Scientist: The binder covers a mostly helical surface, with adjoining loops, on an anti-anti-sigma factor from Amycolatopsis.

The target is: MKDLAPSDHGNDMTCTVMCTAESTVVAVTGSLDGTAAGHLLSRLTEEIALRPRALIVDLTRVSFCSAQCLRSLLVASADAHAVGVPCVNVSDQRAVRRPVSLLELDQLLQVHDNVAAARKWLSVVHNISTTNG

The starting design, a 90-residue minibinder, is: SRQLRELYELFEAIRSGRVTEPDEVDRRLEAIMADLSGIPEDLAEELYALRDMLIILPIDIKRYSPGQRDYAFRVVERQFAKARAAEAAN

Structure prediction before any mutation:
């Protein structure tokens, strides 16, 4: 439902991908309503398939995040874990944090207040995970 | 309220495995939440929280362990208890 013959300027959820040696950051902008959940999951799945050292999903500029999109984030987090890619999310919105906190899903969906905190957490996890040489 | 009862019935259907598909969960939730006329604001907030929990609830057994599912079910039960207390206070 995305590929119409006219311009696609107004129909896409905006994602900006920034890669560093330590992580891939997917910065999401706009509104994550229920209809965006499939596109969100598909885009994150593409980035997970590239096997980055870590995936950061930055929701700081998201104006609204539906529960369906939160479900997509949980699925992506579980899929990343299954292939050994640590995955963290960044948001200061209560709409994201409250259901996650209430269900105590922190081990499945890591949510940090900002990208710096997320990077710090990933740095600790990566050092612990590299136990061999 | 009827909405709280219907949410609990949906939760039971998910827990028992009678409802497993996210699309069916979403459809039932839309129907339950379609009309909140007469519901006090603080209770409505609890109903919306329950809706979101049921949408998010990890029901895909390939992705989540039985222990993760059981723990999530207990957390949702606690939230239902909070919603019932809010209802009684109104």
């Amino acid at each position: 439902m995305k590929d119409l013959a006219p311009s696609d300027h107004g129909n896409d959820m905006t994602c900006t991908v920034m890669c560093t040696a330590e992580s891939t950051v997917v910065a999401v902008t706009g509104s994550l309503d229920g209809t965006a959940a499939g596109h969100l999951l598909s885009r994150l799945t593409e980035e997970i398939a590239l096997r980055p050292r870590a995936l950061i999903v930055d929701l700081t500029r998201v104006s609204f995040c539906s529960a369906q999109c939160l479900r997509s984030l949980l699925v992506a987090s579980a899929d990343a874990h299954a292939v050994g890619v640590p995955c963290v999310n960044v948001s200061d919105q209560r709409a994201v944090r409250r259901p996650v906190s209430l269900l105590e899903l922190d081990q499945l969906l890591q949510v940090h207040d900002n990208v710096a905190a997320a990077r710090k957490w990933l740095s600790v996890v990566h050092n612990i995970s590299t136990t061999n040489g | 309220s009827r909405q709280l009862r219907e949410l609990y019935e949906l939760f039971e259907a998910i827990r028992s495995g009678r409802v497993t598909e996210p699309d069916e969960v979403d459809r039932r939730l839309e129907a339950i939440m379609a009309d909140l006329s007469g519901i006090p604001e603080d209770l409505a907030e609890e109903l919306y929280a329950l809706r979101d929990m049921l949408i998010i609830l990890p029901i895909d057994i390939k992705r989540y362990s039985p222990g993760q599912r059981d723990y999530a079910f207990r957390v949702v039960e606690r939230q239902f208890a909070k919603a019932r207390a809010a209802e009684a206070a109104n």

Colleague: Every structure and outcome here is a prediction, with no binding measurements behind it. Each variant carries substitutions in the binder and is compared with the parent, the best design so far, which only a better variant replaces.

Scientist: What does D26->E + Y64->A do?

Colleague: Predicted affinity falls. In helix 2, E26 keeps the salt bridge to target R71 and adds a hydrogen bond to target Q68. Loop residue Y64 grazes target L74, V75 and A78, while alanine makes no lasting contact. Either substitution could be responsible.

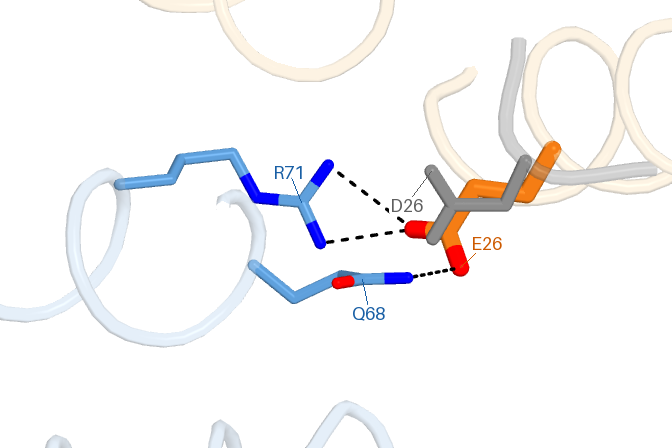
D26->E beside target Q68 and R71, with the old side chain gray, the new one orange and target residues blue. Only one of the repeated predictions is pictured each time, with dashes for its possible hydrogen bonds; the text counts only contacts that most of the models share.

Scientist: And E46->P + R63->D, both in helix 3?

Colleague: Computed binding goes down. R63 lies against target V75 and forms a salt bridge with target D79; aspartate loses both. Position 46 has no stable contact either way, but proline may disturb the helix, so the blame cannot be assigned.

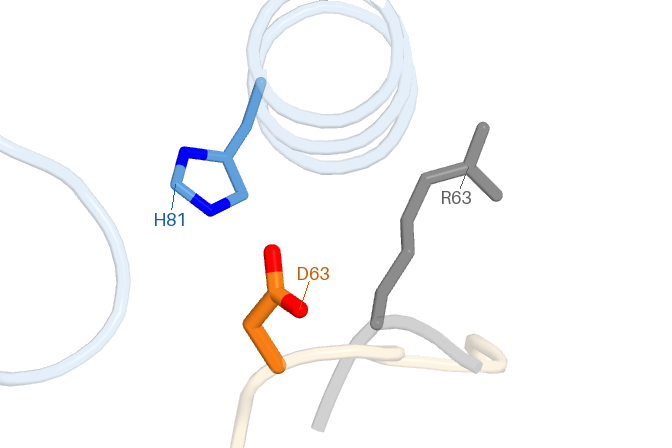
R63->D near target H81, with the old binder laid onto the new pose.

Scientist: What about I55->E?

Colleague: Predicted binding is far weaker. I55, in helix 3, rests against target A67 and Q68 and has a backbone hydrogen bond to target R71. With glutamate, no reliable binding arrangement emerges, perhaps because burying a charge there is costly.

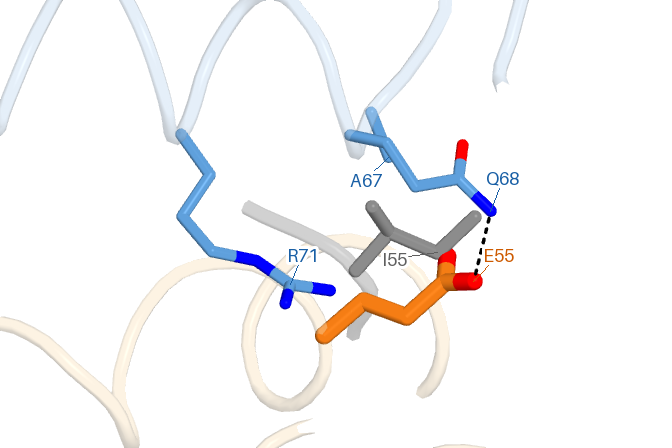
I55->E with target A67, Q68 and R71.

Scientist: And next door, I56->Y?

Colleague: The modelled interface deteriorates sharply. I56 sits in a hydrophobic patch formed by target A67, L70, L74, L103 and L105. The tyrosine variant cannot be placed with confidence; its ring is probably too large.

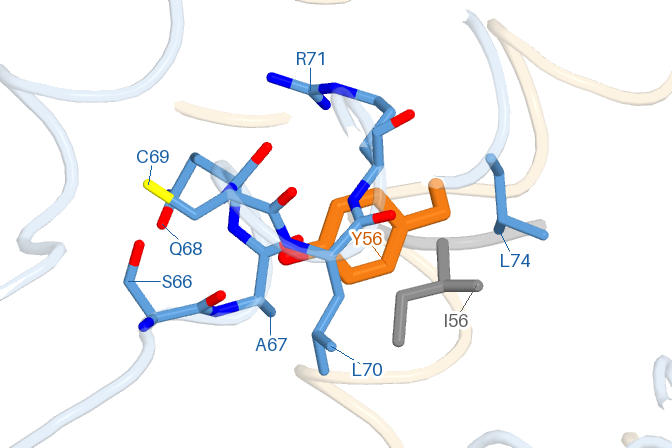
I56->Y laid onto the earlier design's pose, near target A67, L70, R71 and L74.

Scientist: How does D60->V fare?

Colleague: Predicted affinity rises, and this becomes the parent. Neither residue at this helix 3 position touches the target consistently, so the effect looks indirect. Binder I55 and I59 gain packing against target R71, and I59 replaces binder R63 against target V75. Removing a charge may let the helix settle more snugly.

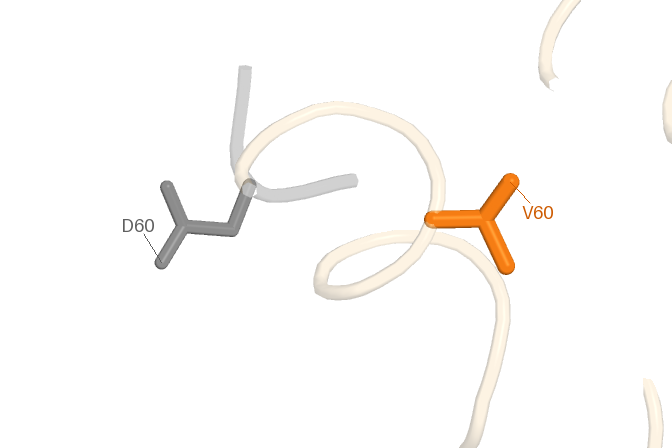
D60->V, with the old binder laid onto the new pose and no target residue close enough to draw.

Scientist: On that parent, what does I56->E do?

Colleague: Computed binding goes down steeply. Glutamate still meets target L70 and L103 and also reaches L74, but a carboxylate among leucines probably sheds water without compensation. Binder D52 also loses target A67, and binder I55 loses target Q68.

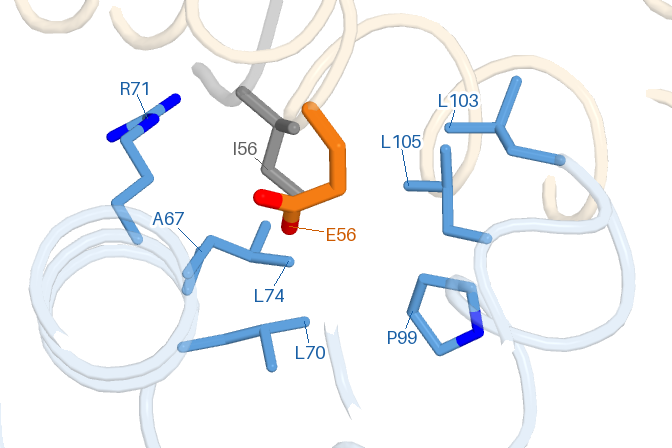
I56->E among target residues including L70, L74 and L103.

Scientist: What happens with I55->N?

Colleague: Predicted affinity falls a long way. Isoleucine's packing against target A67, Q68 and R71 dwindles to a brush with A67 and R71, and the backbone hydrogen bond disappears. Binder D52 shifts from target A67 to R98 and P99, which does not make up the loss. Even an uncharged polar side chain seems unsuitable at 55.

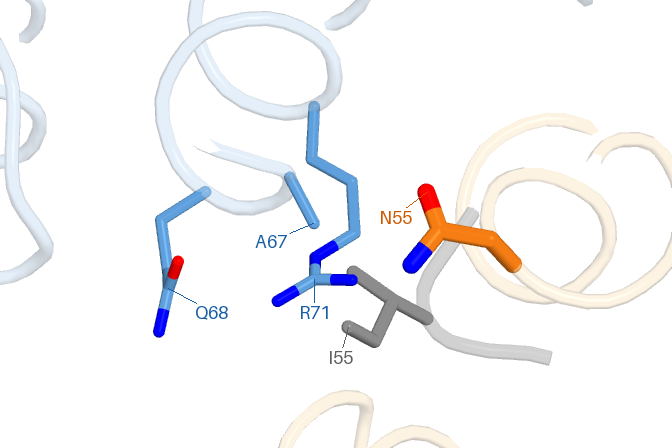
I55->N beside target A67, Q68 and R71.

Scientist: And D52->I + Y64->V?

Colleague: The modelled interface deteriorates. Position 52, in helix 3, trades target A67 for P99. In this parent, Y64 hydrogen-bonds to the backbone of target L74 and lies against target A78 and L108; valine does none of this. Both substitutions may contribute.

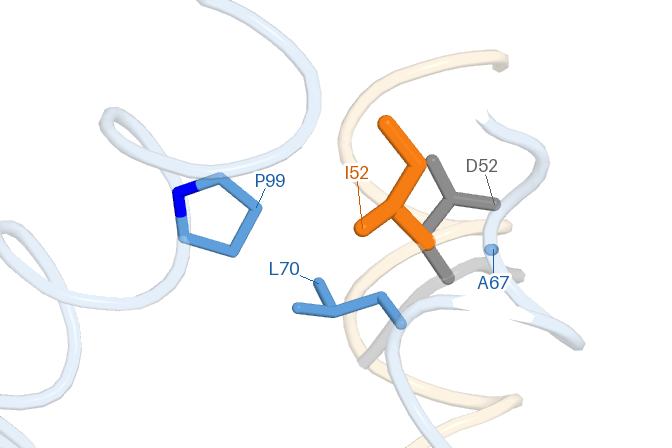
D52->I with target A67, L70 and P99.

Scientist: What about Y64->Q alone?

Colleague: Predicted binding is weaker. Glutamine keeps the contact with target L108 but loses target A78 and the hydrogen bond to target L74. Tyrosine's rigid ring probably provides packing surface while positioning its hydroxyl.

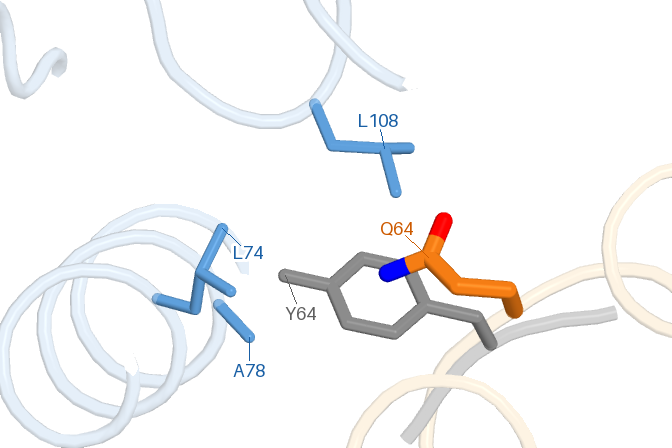
Y64->Q with target L74, A78 and L108.

Scientist: How does P22->A + I56->V compare?

Colleague: Computed binding goes up, and both are carried forward. A22, in helix 2, touches target R71 as proline does. Position 56 moves its packing from target L70 and L103 to target R71 and L74. Alanine may favor the helix, or the smaller valine may fit more easily, but their effects are not separated.

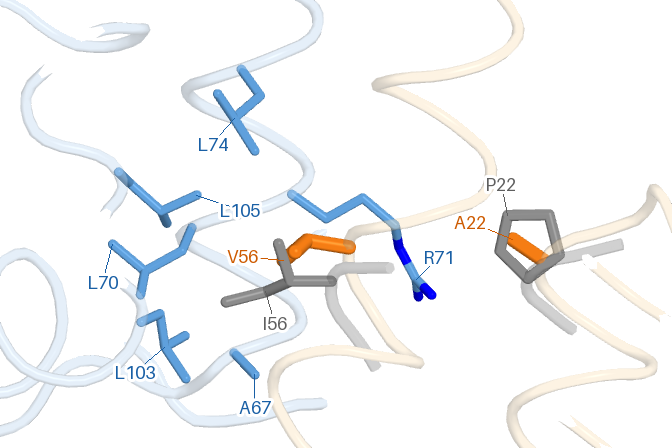
I56->V + P22->A, with target residues including L70, R71, L74 and L103.

Scientist: What comes of D52->M?

Colleague: Predicted affinity falls sharply. Methionine touches target A67 and L103, as aspartate does in this parent, but binder I55 loses target Q68 and its backbone hydrogen bond to target R71. The longer side chain may nudge helix 3 out of place.

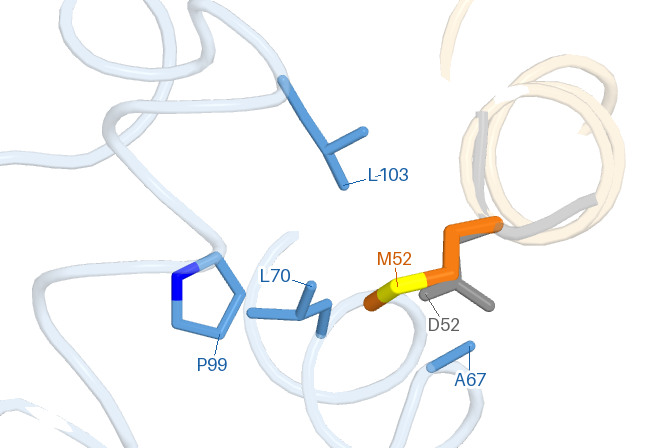
D52->M among target A67, L70, P99 and L103.

Scientist: And D26->L + D52->G?

Colleague: Computed binding is about the same, so the parent stays. L26 gives up the salt bridge with target R71 and leans on target Q68, while G52 only skims target A67 and L103. Binder I55 and Y71 each lose a hydrogen bond too. The contacts do not explain why these losses are tolerated.

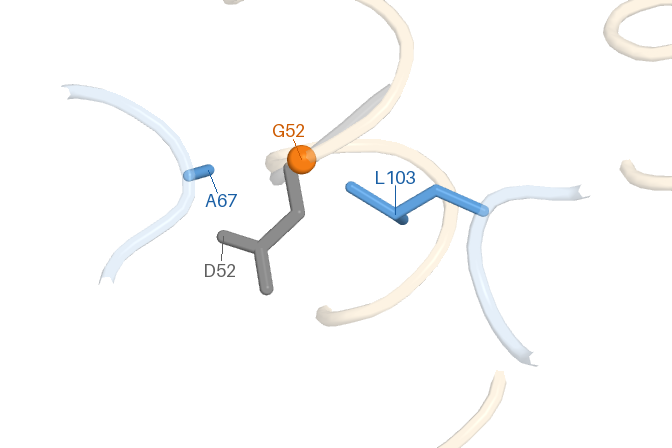
D52->G beside target A67 and L103.

Scientist: In the binder's helix 4, what does Y71->R + A72->Y do?

Colleague: The modelled interface improves, making this the parent. Binder position 71 swaps a hydrogen bond with target E104 for one with target Q107, which it already touches. Where A72 has no lasting contact, Y72 hydrogen-bonds to the backbone of target L103 and rests on target L105. That added reach is a plausible cause, though neither substitution appears alone.

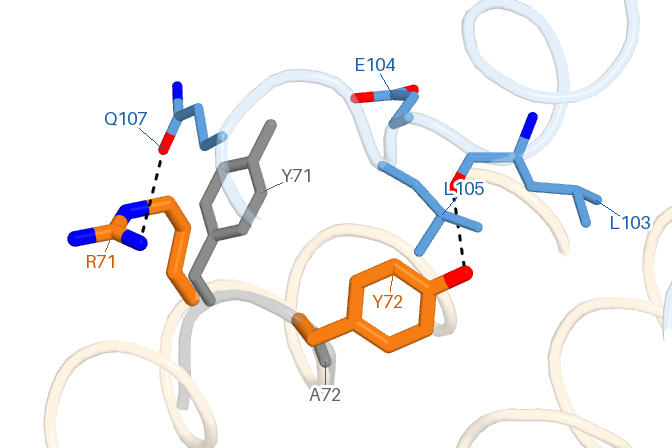
Y71->R + A72->Y with target L103, E104, L105 and Q107.

Scientist: What about Y48->F + Q68->D?

Colleague: Predicted affinity holds roughly level, and neither is kept. In helix 3, phenylalanine loses tyrosine's hydrogen bond and packing with target K2, suggesting that contact adds little. In helix 4, D68 meets target L108 as glutamine does.

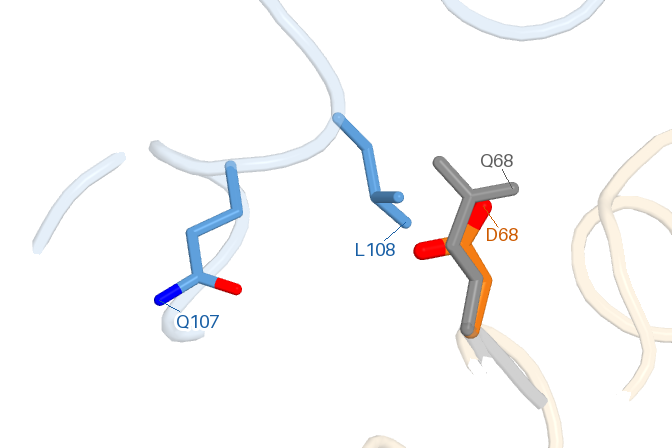
Binder Q68->D near target Q107 and L108.

Scientist: And D52->S?

Colleague: There is little change in computed binding, so aspartate stays. Serine keeps target L103 and lets go of target A67. Taken with the other variants at 52, this suggests that compactness matters more than charge.

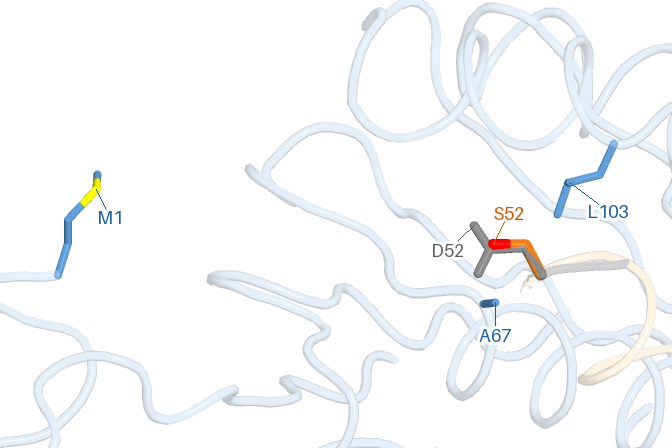
D52->S with target M1, A67 and L103.

Scientist: How does Y48->L + I59->A fare?

Colleague: Predicted binding is much the same, and the parent stands. L48 loses target K2, and A59, in helix 3, hardly reaches target R71, L74 and V75, which isoleucine covers. Binder V56 picks up target A67 and L105, possibly compensating.

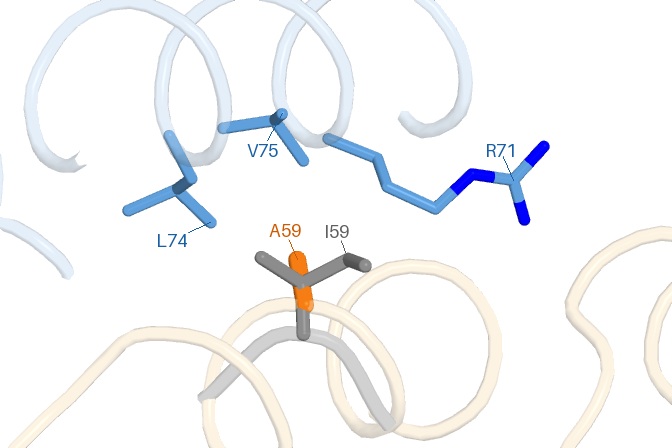
I59->A beside target R71, L74 and V75.

Scientist: Which design is best overall?

Colleague: The one carrying P22->A + I56->V + D60->V + Y71->R + A72->Y. Its predicted binding is far stronger than the starting design's, and its interface is modelled with confidence.

Its sequence is: SRQLRELYELFEAIRSGRVTEADEVDRRLEAIMADLSGIPEDLAEELYALRDMLIVLPIVIKRYSPGQRDRYFRVVERQFAKARAAEAAN

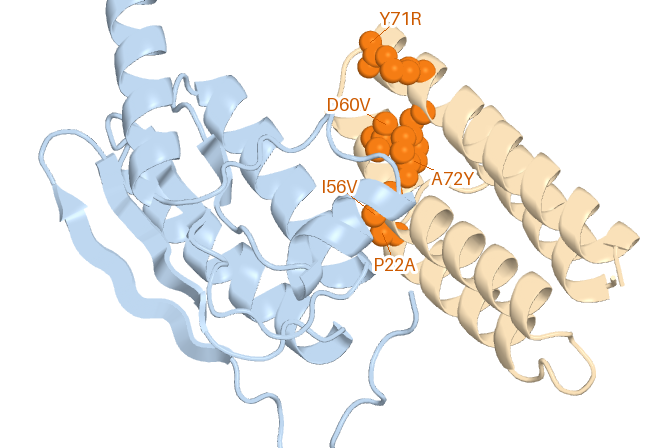
The final complex, with the target pale blue, the binder pale orange and side chains that differ from the start as orange spheres.

Scientist: So what does this target want from a binder?

Colleague: The predictions favor a hydrophobic face on helix 3: isoleucine at 55 against target A67, Q68 and R71, a compact nonpolar residue at 56 beside target L74, and valine over aspartate at 60, which ends up against target L108. They also favor tyrosine at 64, reaching the backbone of target L74.

Support for binder A22, R71 and Y72 comes only from paired substitutions, as does that for the salt bridge from binder R63 to target D79. Binder positions 26, 48, 59 and 68 look more forgiving in the combinations seen.

For predicted affinity, avoid polar or acidic residues at 55, an acid or a large ring at 56, bulky side chains at 52, and replacing the tyrosine at 64.